Student: The target is the Suppressor of fused-like domain-containing protein from Bacillaceae, and the binder is a small designed protein.
Target sequence: MSNFTKDEELIIHKAIDVFGQKDRIEDYSDERKKHGIHVVACENHPRQDVTAYATLGGHQCPTGYTVGGIPLRIEIVGACHEEFGIYSAILANCIFHMMKSHVSIFPGAIYKDVIAVLDDSFHMQHILLIPPFLWDNFSTIELSDKKVAFLQAVPISENERAFALEYGVDSLLSRFDAEQVNVFNLERRSVV
Starting binder sequence: MRRTTLDEEDGGFSFRRILAAFPGEDPRILERARELLRDFPLADPEEARRGFREAVELVRLARR

Here is the predicted structure of the unmutated complex.
């Protein structure tokens, strides 16, 4: 039996609109704070052997931002090759990180070590949060008393984080374009 | 601090003023970059320009 709130159902509906379907919902909890969040998964999207994800939980976290006087909340989306199932947990960890650390969330924010704390064997250690460039239809949705916007989680290495801090996120993204970076690959090389 | 969006001409910046910083760029890329940032609050014109440069690079990346 479904236990989703009305707000969660609206976000699920948006994810289905964008991804085409919902194959499963994965559950994550931060037992210390007794917060539970979910992650919607859609397999073979946007292409074969890639899974797309959207969080259901960021809408519960105040950001301090408003748009037209309405509180703004943020969910995290992304996609990764299906062999990297940990990516779903990485997205959930970004939401928990935002909740517990008063860490700001905005286009271009870098969440340090959110991958590394789950599995330090990956070269990609951090998450860069940017507008959802993989999709053209992840527009903001309205809940009853707040708006939800979406940011995409892109795994980045420590060298890439340091480069972005020194030269700007726009410069890092230019390097991603020039090198034709596969953002779905957690084992990809750094571009710097 | 009061934050606003690119589609709001509050705080001394607007999409038209940001476009002046990107002469010669493909208008379709610029419009798509505007759409990427439309709903995100920005604190000031410098943040808006930085965010817009980031969005332009994202549009280029996504088209591949």
């Amino acid at each position: 039996m479904s236990n989703f709130t009305k707000d969660e159902e609206l976000i699920i509906h948006k994810a289905i609109d964008v991804f085409g379907q919902k194959d499963r919902i994965e559950d994550y909890s931060d037992e210390r704070k007794k917060h539970g969040i979910h992650v919607v998964a859609c397999e073979n999207h946007p292409r074969q052997d890639v899974t797309a994800y959207a969080t259901l939980g960021g809408h519960q976290c105040p950001t301090g931002y408003t748009v037209g006087g309405i509180p703004l909340r943020i969910e995290i989306v992304g996609a990764c090759h299906e062999e990297f199932g940990i990516y779903s947990a990485i997205l959930a960890n970004c939401i928990f990180h935002m909740m517990k650390s008063h860490v700001s969330i905005f286009p271009g924010a870098i969440y340090k070590d959110v991958i590394a704390v789950l599995d330090d064997s990956f070269h990609m250690q951090h998450i860069l949060l940017i507008p959802p460039f993989l999709w053209d239809n992840f527009s903001t949705i309205e809940l009853s008393d707040k708006k939800v916007a979406f940011l995409q989680a892109v795994p980045i290495s420590e060298n890439e984080r340091a480069f972005a801090l020194e030269y700007g996120v726009d410069s890092l993204l230019s390097r991603f374009d020039a090198e034709q970076v596969n953002v779905f690959n957690l084992e990809r090389r750094s571009v710097v | 601090m009061r934050r606003t969006t690119l589609d709001e001409e509050d705080g001394g910046f607007s999409f038209r003023r940001i476009l002046a910083a990107f002469p010669g760029e493909d208008p379709r890329i610029l419009e798509r970059a505007r759409e990427l940032l439309r709903d995100f609050p920005l604190a000031d014109p410098e943040e808006a320009r930085r965010g817009f440069r980031e969005a332009v690079e994202l549009v280029r990346l996504a088209r591949r």
Structures and binding effects alike are computed, with a model rating each interface in silico, and nothing here is measured. The first mutant carries Phe40→Trp, in the loop after the binder's helix 2. What does it do?

Tutor: Computed binding goes down, so the starting design remains the running best. Phe40 rests against the target's Pro107, Ala149 and Leu151, a nonpolar surface that suits an aromatic ring. The model does not place Trp40 reliably, so its contacts can't be read. The larger ring system may simply be too big for the space, though that is an inference.

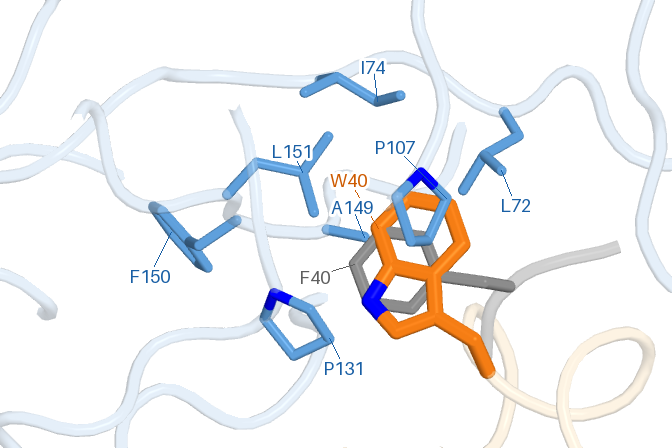
Close-up of Phe40→Trp, with the old side chain in gray, the new one in orange and target residues including Pro107, Ala149 and Leu151 in blue. Each close-up shows one of several predicted models, with close polar atoms joined by dashes; the discussion ignores those that don't recur across predictions.

Student: Next is Glu57→Asp, on helix 3. The charge stays the same and the side chain loses one carbon. How does that fare?

Tutor: This mutant is predicted to bind more weakly, and the starting design stays in place. Glu57 lies alongside the target's Asp170, Leu173 and Ser174. The position of Asp57 is uncertain in the model, but a shorter side chain probably reaches less of that surface while keeping a negative charge near the target's Asp170.

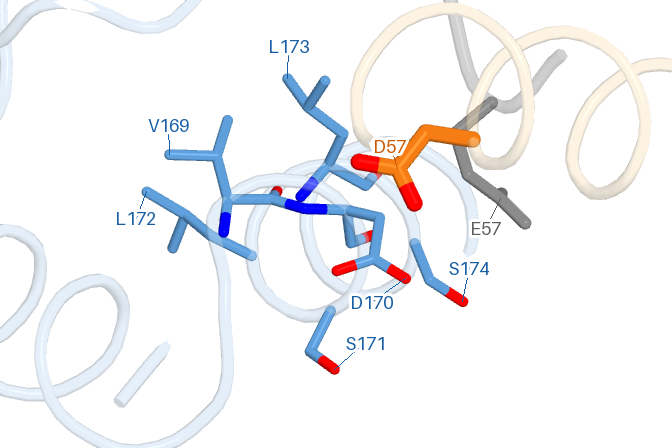
Close-up of Glu57→Asp, the mutant laid onto the earlier design's pose, with target residues including Asp170, Leu173 and Ser174.

Student: Also on helix 3, Glu54→Met swaps an acid for a long nonpolar side chain. What is the result?

Tutor: Computed binding goes up by a large margin, and Met54 is carried forward in the new running best. Glu54 touches the target's Val169 and Asp170. Met54 keeps Val169 and adds Pro107 and Pro131. The likely reason is polarity: a nonpolar side chain suits the prolines and valine, whereas an acid sits poorly beside Asp170.

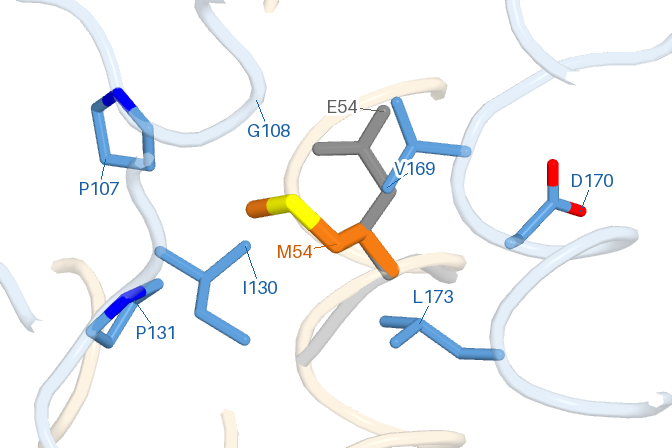
Close-up of Glu54→Met, with target residues including Pro107, Pro131 and Val169.

Student: With Met54 in place, a triple mutant combines Arg32→Val and Leu36→Glu on helix 2 with Glu47→Thr on helix 3. What happens?

Tutor: It is predicted to bind far more weakly, so the running best is unchanged. Arg32's side chain hydrogen-bonds to the backbone of the target's Trp135 and lies against Asp136; Leu36 covers the target's Pro131; Glu47 makes only slight contact with Phe106. None of the three replacements is placed reliably. Val32 cannot make that side-chain hydrogen bond, and Glu36 puts a charge where a nonpolar group met a proline. Either could hurt, but the mutant doesn't separate them.

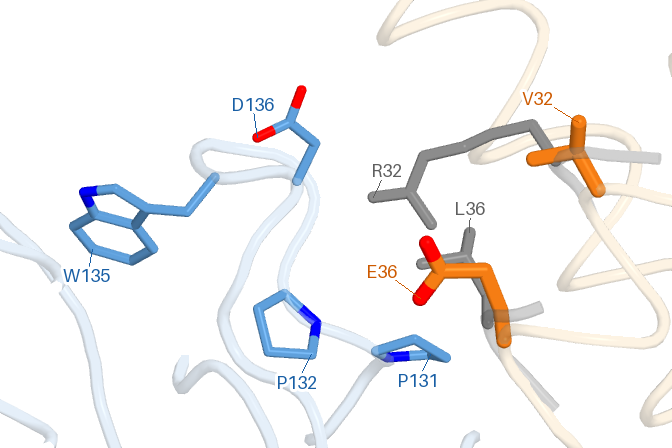
Close-up of Arg32→Val and Leu36→Glu, with the target's Pro131, Pro132, Trp135 and Asp136.

Student: Ala43→Glu changes a loop residue with no lasting contact to the target. Does it matter?

Tutor: Yes, computed binding goes down, and Ala43 stays. Glu43 doesn't settle against the target either, so any effect is indirect. Elsewhere, the binder's Pro41 loses the target's Val67 and Phe106, and Ala62 loses Phe133, while Phe40 gains Ile74 and Leu42 gains Phe106. Those shifts accompany the drop without proving its cause.

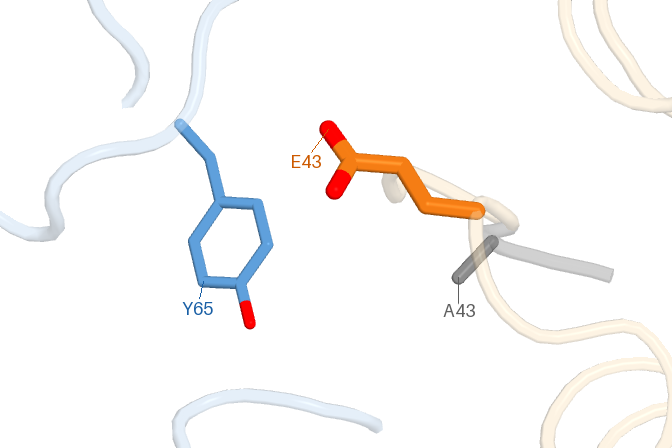
Close-up of Ala43→Glu, with the target's Tyr65.

Student: Now three changes together: Leu37→Ile on helix 2, Pro41→Val in the loop and Ala62→Gln on helix 3. Are these milder swaps tolerated?

Tutor: Not as a set: the mutant is predicted to bind more weakly, and the running best holds. Leu37 sits on the target's Pro107, but Ile37 only grazes Pro131. Pro41 touches Tyr65, Val67, Leu72 and Phe106 of the target, and Val41 keeps no stable contact. Gln62 trades Ala62's contact with Phe133 for a side-chain hydrogen bond to the backbone of Trp135. The lost nonpolar contact plausibly outweighs that new bond, but no single substitution can be blamed.

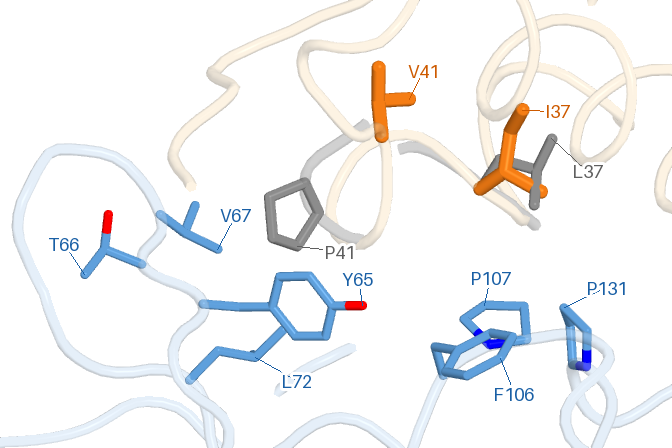
Close-up of Leu37→Ile and Pro41→Val, with target residues including Tyr65, Leu72, Phe106 and Pro107.

Student: Arg16→Glu reverses a charge on helix 1. What does the model say?

Tutor: Computed binding is essentially unchanged, and the running best keeps Arg16. Neither side chain has a lasting contact with the target, which fits so small an effect.

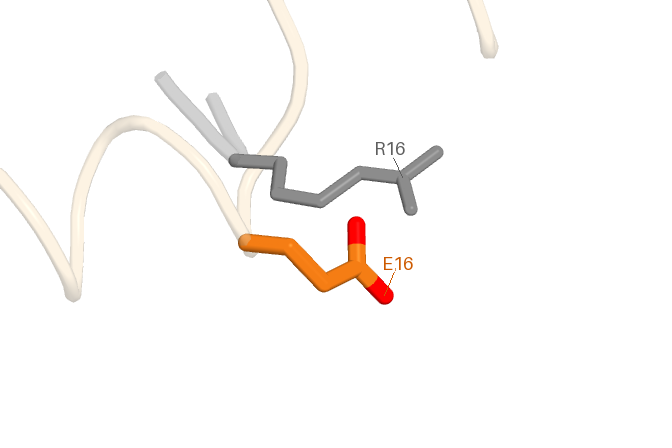
Close-up of Arg16→Glu, where no target residue is close enough to be drawn.

Student: Another triple: Arg32→Asn and Leu37→Ile on helix 2, with Arg64→Tyr at the binder's C-terminal end. Where does it land?

Tutor: Far below the running best, which stands. Asn32 loses both the hydrogen bond to Trp135's backbone and the contact with the target's Asp136. Ile37 still reaches Pro107 this time. Arg64 lies against the target's Asp177, a natural partner for a positive charge, while Tyr64 only brushes Leu134. Losing two arginines near target acids may explain the drop, though their shares can't be told apart.

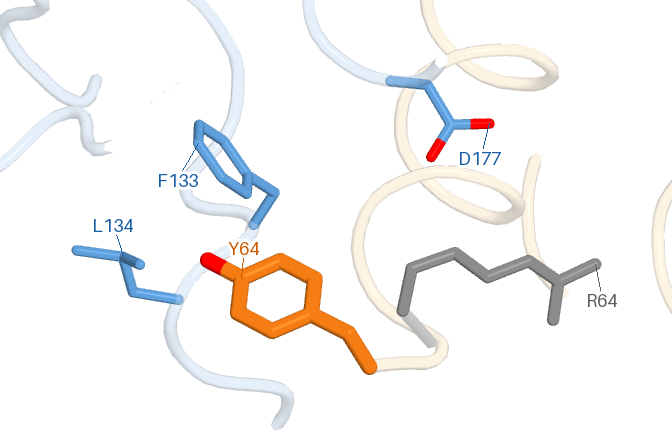
Close-up of Arg64→Tyr, with the target's Phe133, Leu134 and Asp177.

Student: Arg53→Lys, on helix 3, keeps the positive charge. Is that enough?

Tutor: Apparently not: this mutant is predicted to bind much more weakly, and Arg53 remains. The contacts don't account for the size of the fall, because Lys53 still touches the target's Asp170 and forms a salt bridge with it. The visible losses are elsewhere, where the binder's Pro41 gives up Val67 and Phe106.

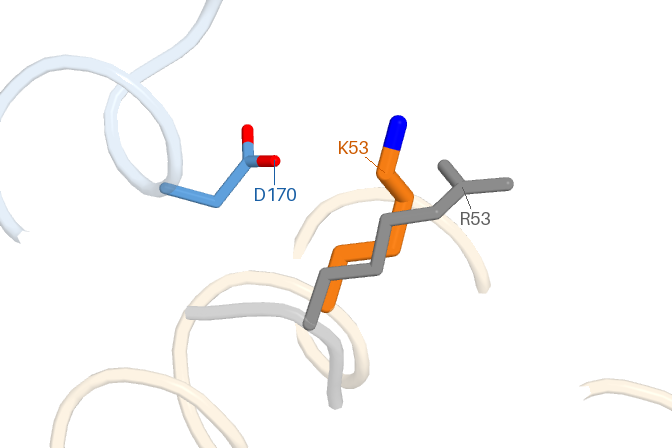
Close-up of Arg53→Lys, with the target's Asp170.

Student: Returning to position 54, Met54→Ile swaps one nonpolar side chain for another. Does the shape matter?

Tutor: It seems to, since computed binding drops sharply and Met54 is kept. Ile54 holds on to the target's Val169 but loses Pro107 and Pro131, probably because it is shorter than Met. The binder's Glu57 and Leu61 also lose contacts, with Asp170 and Phe133 respectively.

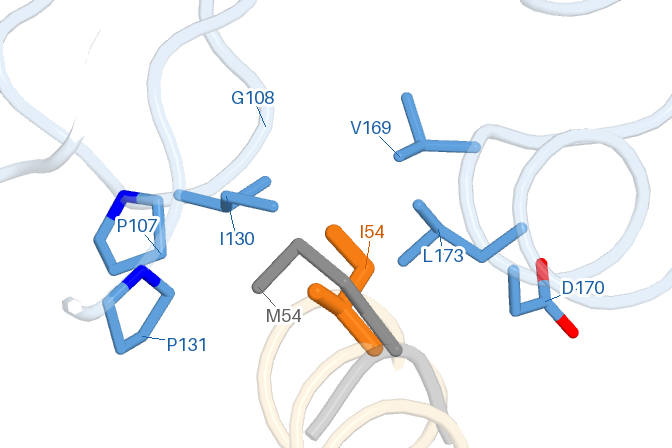
Close-up of Met54→Ile, with target residues including Pro107, Pro131 and Val169.

Student: Next, Thr5→Ser in a loop, Ala20→Glu on helix 1 and, once more, Ala43→Glu. None of these positions has a stable target contact. What follows?

Tutor: The mutant is predicted to bind more weakly, leaving the running best as it was. Ala43→Glu also lowers computed binding on its own, so it may contribute here, but the other two are not tested separately. The contacts say little: the only change is that the binder's Pro41 loses the target's Val67.

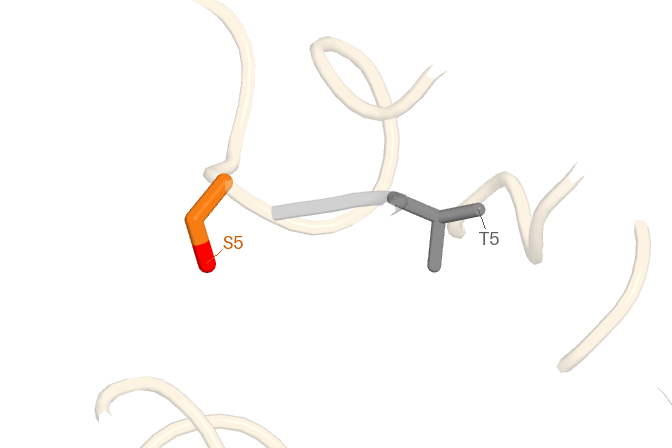
Close-up of Thr5→Ser, the old binder laid onto the new pose, with no target residue close enough to be drawn.

Student: What about Arg32→Tyr on helix 2, Asp39→Glu in the loop and Glu57→Tyr on helix 3, all at once?

Tutor: Computed binding goes down heavily, and the running best survives. Arg32 has its bond to Trp135's backbone, Asp39 hydrogen-bonds to the target's Thr140, and Glu57 lies along Asp170, Leu173 and Ser174. The model places none of the new side chains with confidence. Losing Arg32's charge near Asp136 could be part of the cost, but three changes at three contact sites can't be untangled.

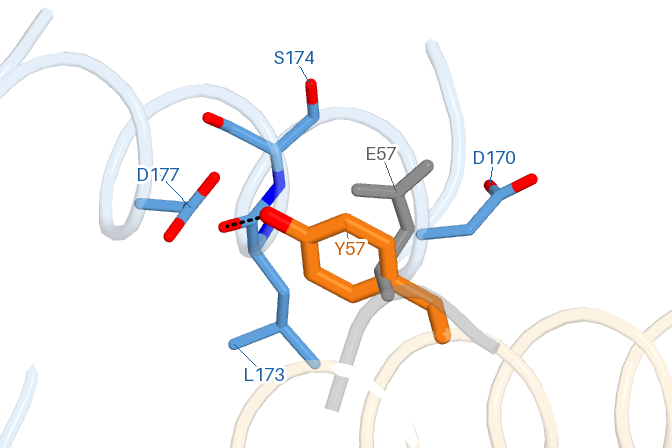
Close-up of Glu57→Tyr, with the target's Asp170, Leu173, Ser174 and Asp177.

Student: Arg53→Glu reverses the charge that faces Asp170. What is the effect?

Tutor: A large predicted loss, so Arg53 stays again. Glu53 remains beside the target's Asp170, which puts two negative charges close together. Repulsion is the probable reason.

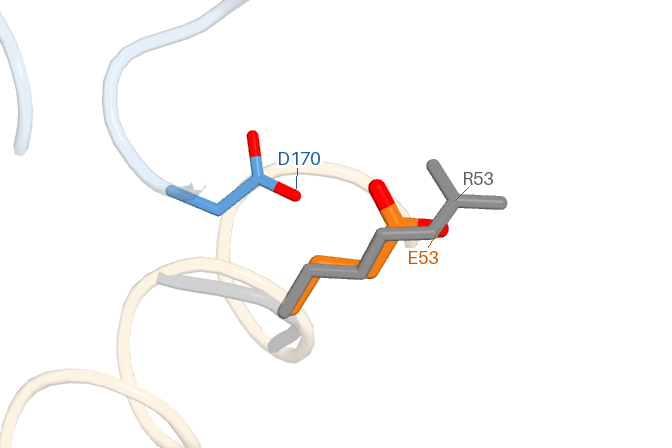
Close-up of Arg53→Glu, with the target's Asp170.

Student: Arg16→Glu returns, now with Gly51→Lys and Glu57→Ile, both on helix 3. How does this triple compare?

Tutor: It is predicted to bind more tightly, and all three substitutions join Met54 in the new running best. Lys51 brings a side-chain hydrogen bond to the backbone of the target's Pro107, where Gly51 had no stable contact. Ile57 touches the same Asp170, Leu173 and Ser174 as Glu57, but without a negative charge near Asp170. Arg16→Glu alone made no real difference, so the gain more likely comes from Lys51, Ile57 or both; nothing separates those two.

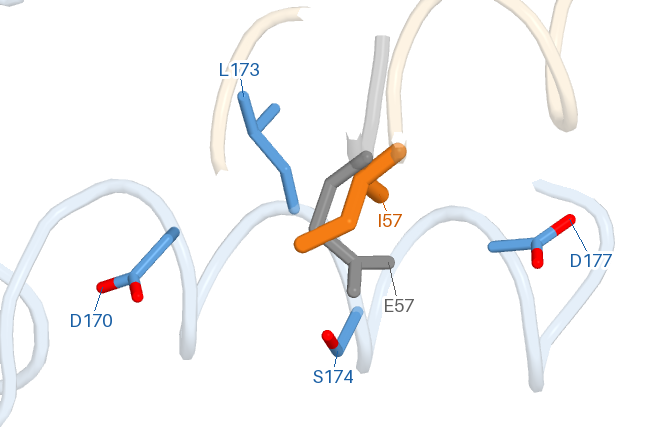
Close-up of Glu57→Ile, with the target's Asp170, Leu173, Ser174 and Asp177.

Student: On that design, try Arg32→Ala on helix 2, Phe40→Tyr in the loop and Arg50→Gln on helix 3. What then?

Tutor: Computed binding falls a long way, and the running best is untouched. Ala32 has no side chain able to replace Arg32's hydrogen bond to Trp135's backbone. Tyr40 adds a polar hydroxyl where Phe40 met the nonpolar Pro107, Ala149 and Leu151. Arg50 had no lasting contact to lose. The new side chains are not placed reliably, and the blame can't be divided.

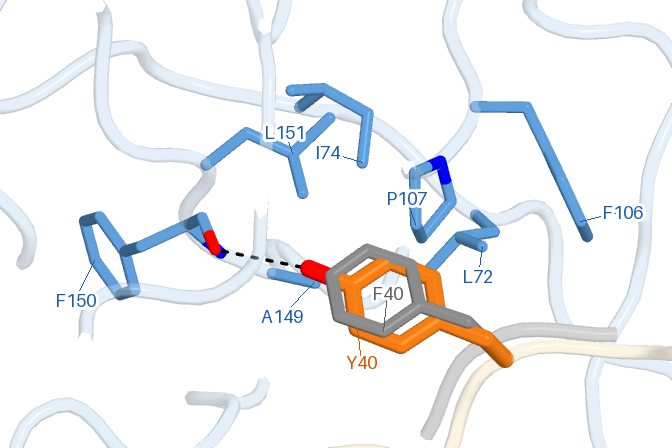
Close-up of Phe40→Tyr, with target residues including Pro107, Ala149 and Leu151.

Student: Val59→Ala trims a helix 3 residue that has no stable contact with the target. Does anything change?

Tutor: Computed binding goes up, and Ala59 is carried forward. The contacts don't explain why: Ala59 doesn't settle against the target either, and the one listed change is a loss, between the binder's Leu61 and the target's Phe176.

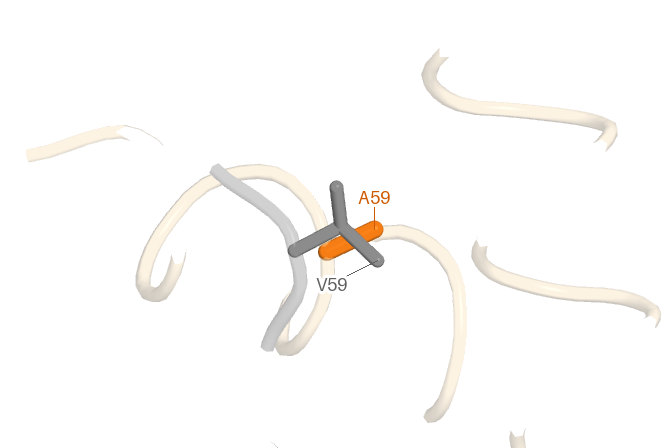
Close-up of Val59→Ala, where no target residue is close enough to be drawn.

Student: Which design is the overall best, then?

Tutor: It is this last one, carrying Arg16→Glu, Gly51→Lys, Glu54→Met, Glu57→Ile and Val59→Ala. It is predicted to bind far more tightly than the starting design.
Final binder sequence: MRRTTLDEEDGGFSFERILAAFPGEDPRILERARELLRDFPLADPEEARRKFRMAVILARLARR

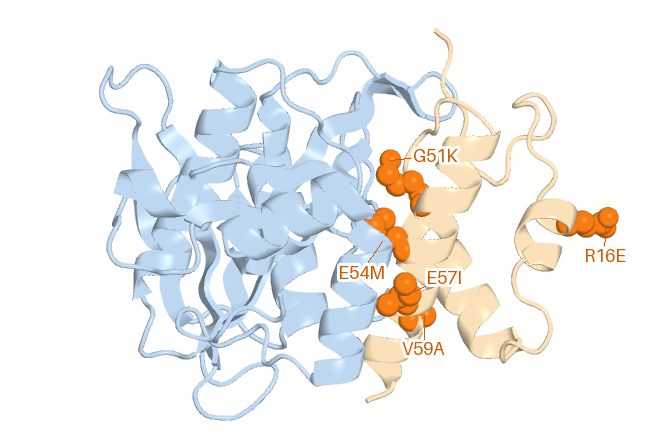
The whole final complex, with the target in pale blue, the binder in pale orange and the side chains that differ from the start as orange spheres.

Student: So what does this target want from a binder?

Tutor: The predictions favor a nonpolar core with well-placed positive charges around it. On helix 3, position 54 wants a long, flexible nonpolar side chain: Met beats both Glu and Ile against Pro107 and Val169. Position 57 seems to suit Ile, though that gain came with Lys51; Asp there is worse, and Tyr appears only in a losing combination. Leu58, Leu61 and Ala62 supply further nonpolar contact around Phe133. The first two were never varied, and Ala62→Gln was tried only in a losing group.

Arg53, facing Asp170, is the clearest charge requirement, since Lys and Glu each cost a great deal alone. Arg32 looks similarly valuable beside Trp135 and Asp136: Val, Asn, Tyr and Ala all accompany large losses, but always with other changes. Arg64 pairs with Asp177, on thinner evidence.

In helix 2 and the loop after it, the predictions favor keeping Leu36, Leu37, Phe40 and Pro41 against the target's nonpolar patches. Only Phe40→Trp was tested alone there.

What to avoid is negative charge facing Asp170, and polar or charged groups in place of nonpolar ones that meet the prolines. Positions without direct contact deserve care too: Glu43 lowers computed binding and Ala59 raises it, for reasons the contacts don't show.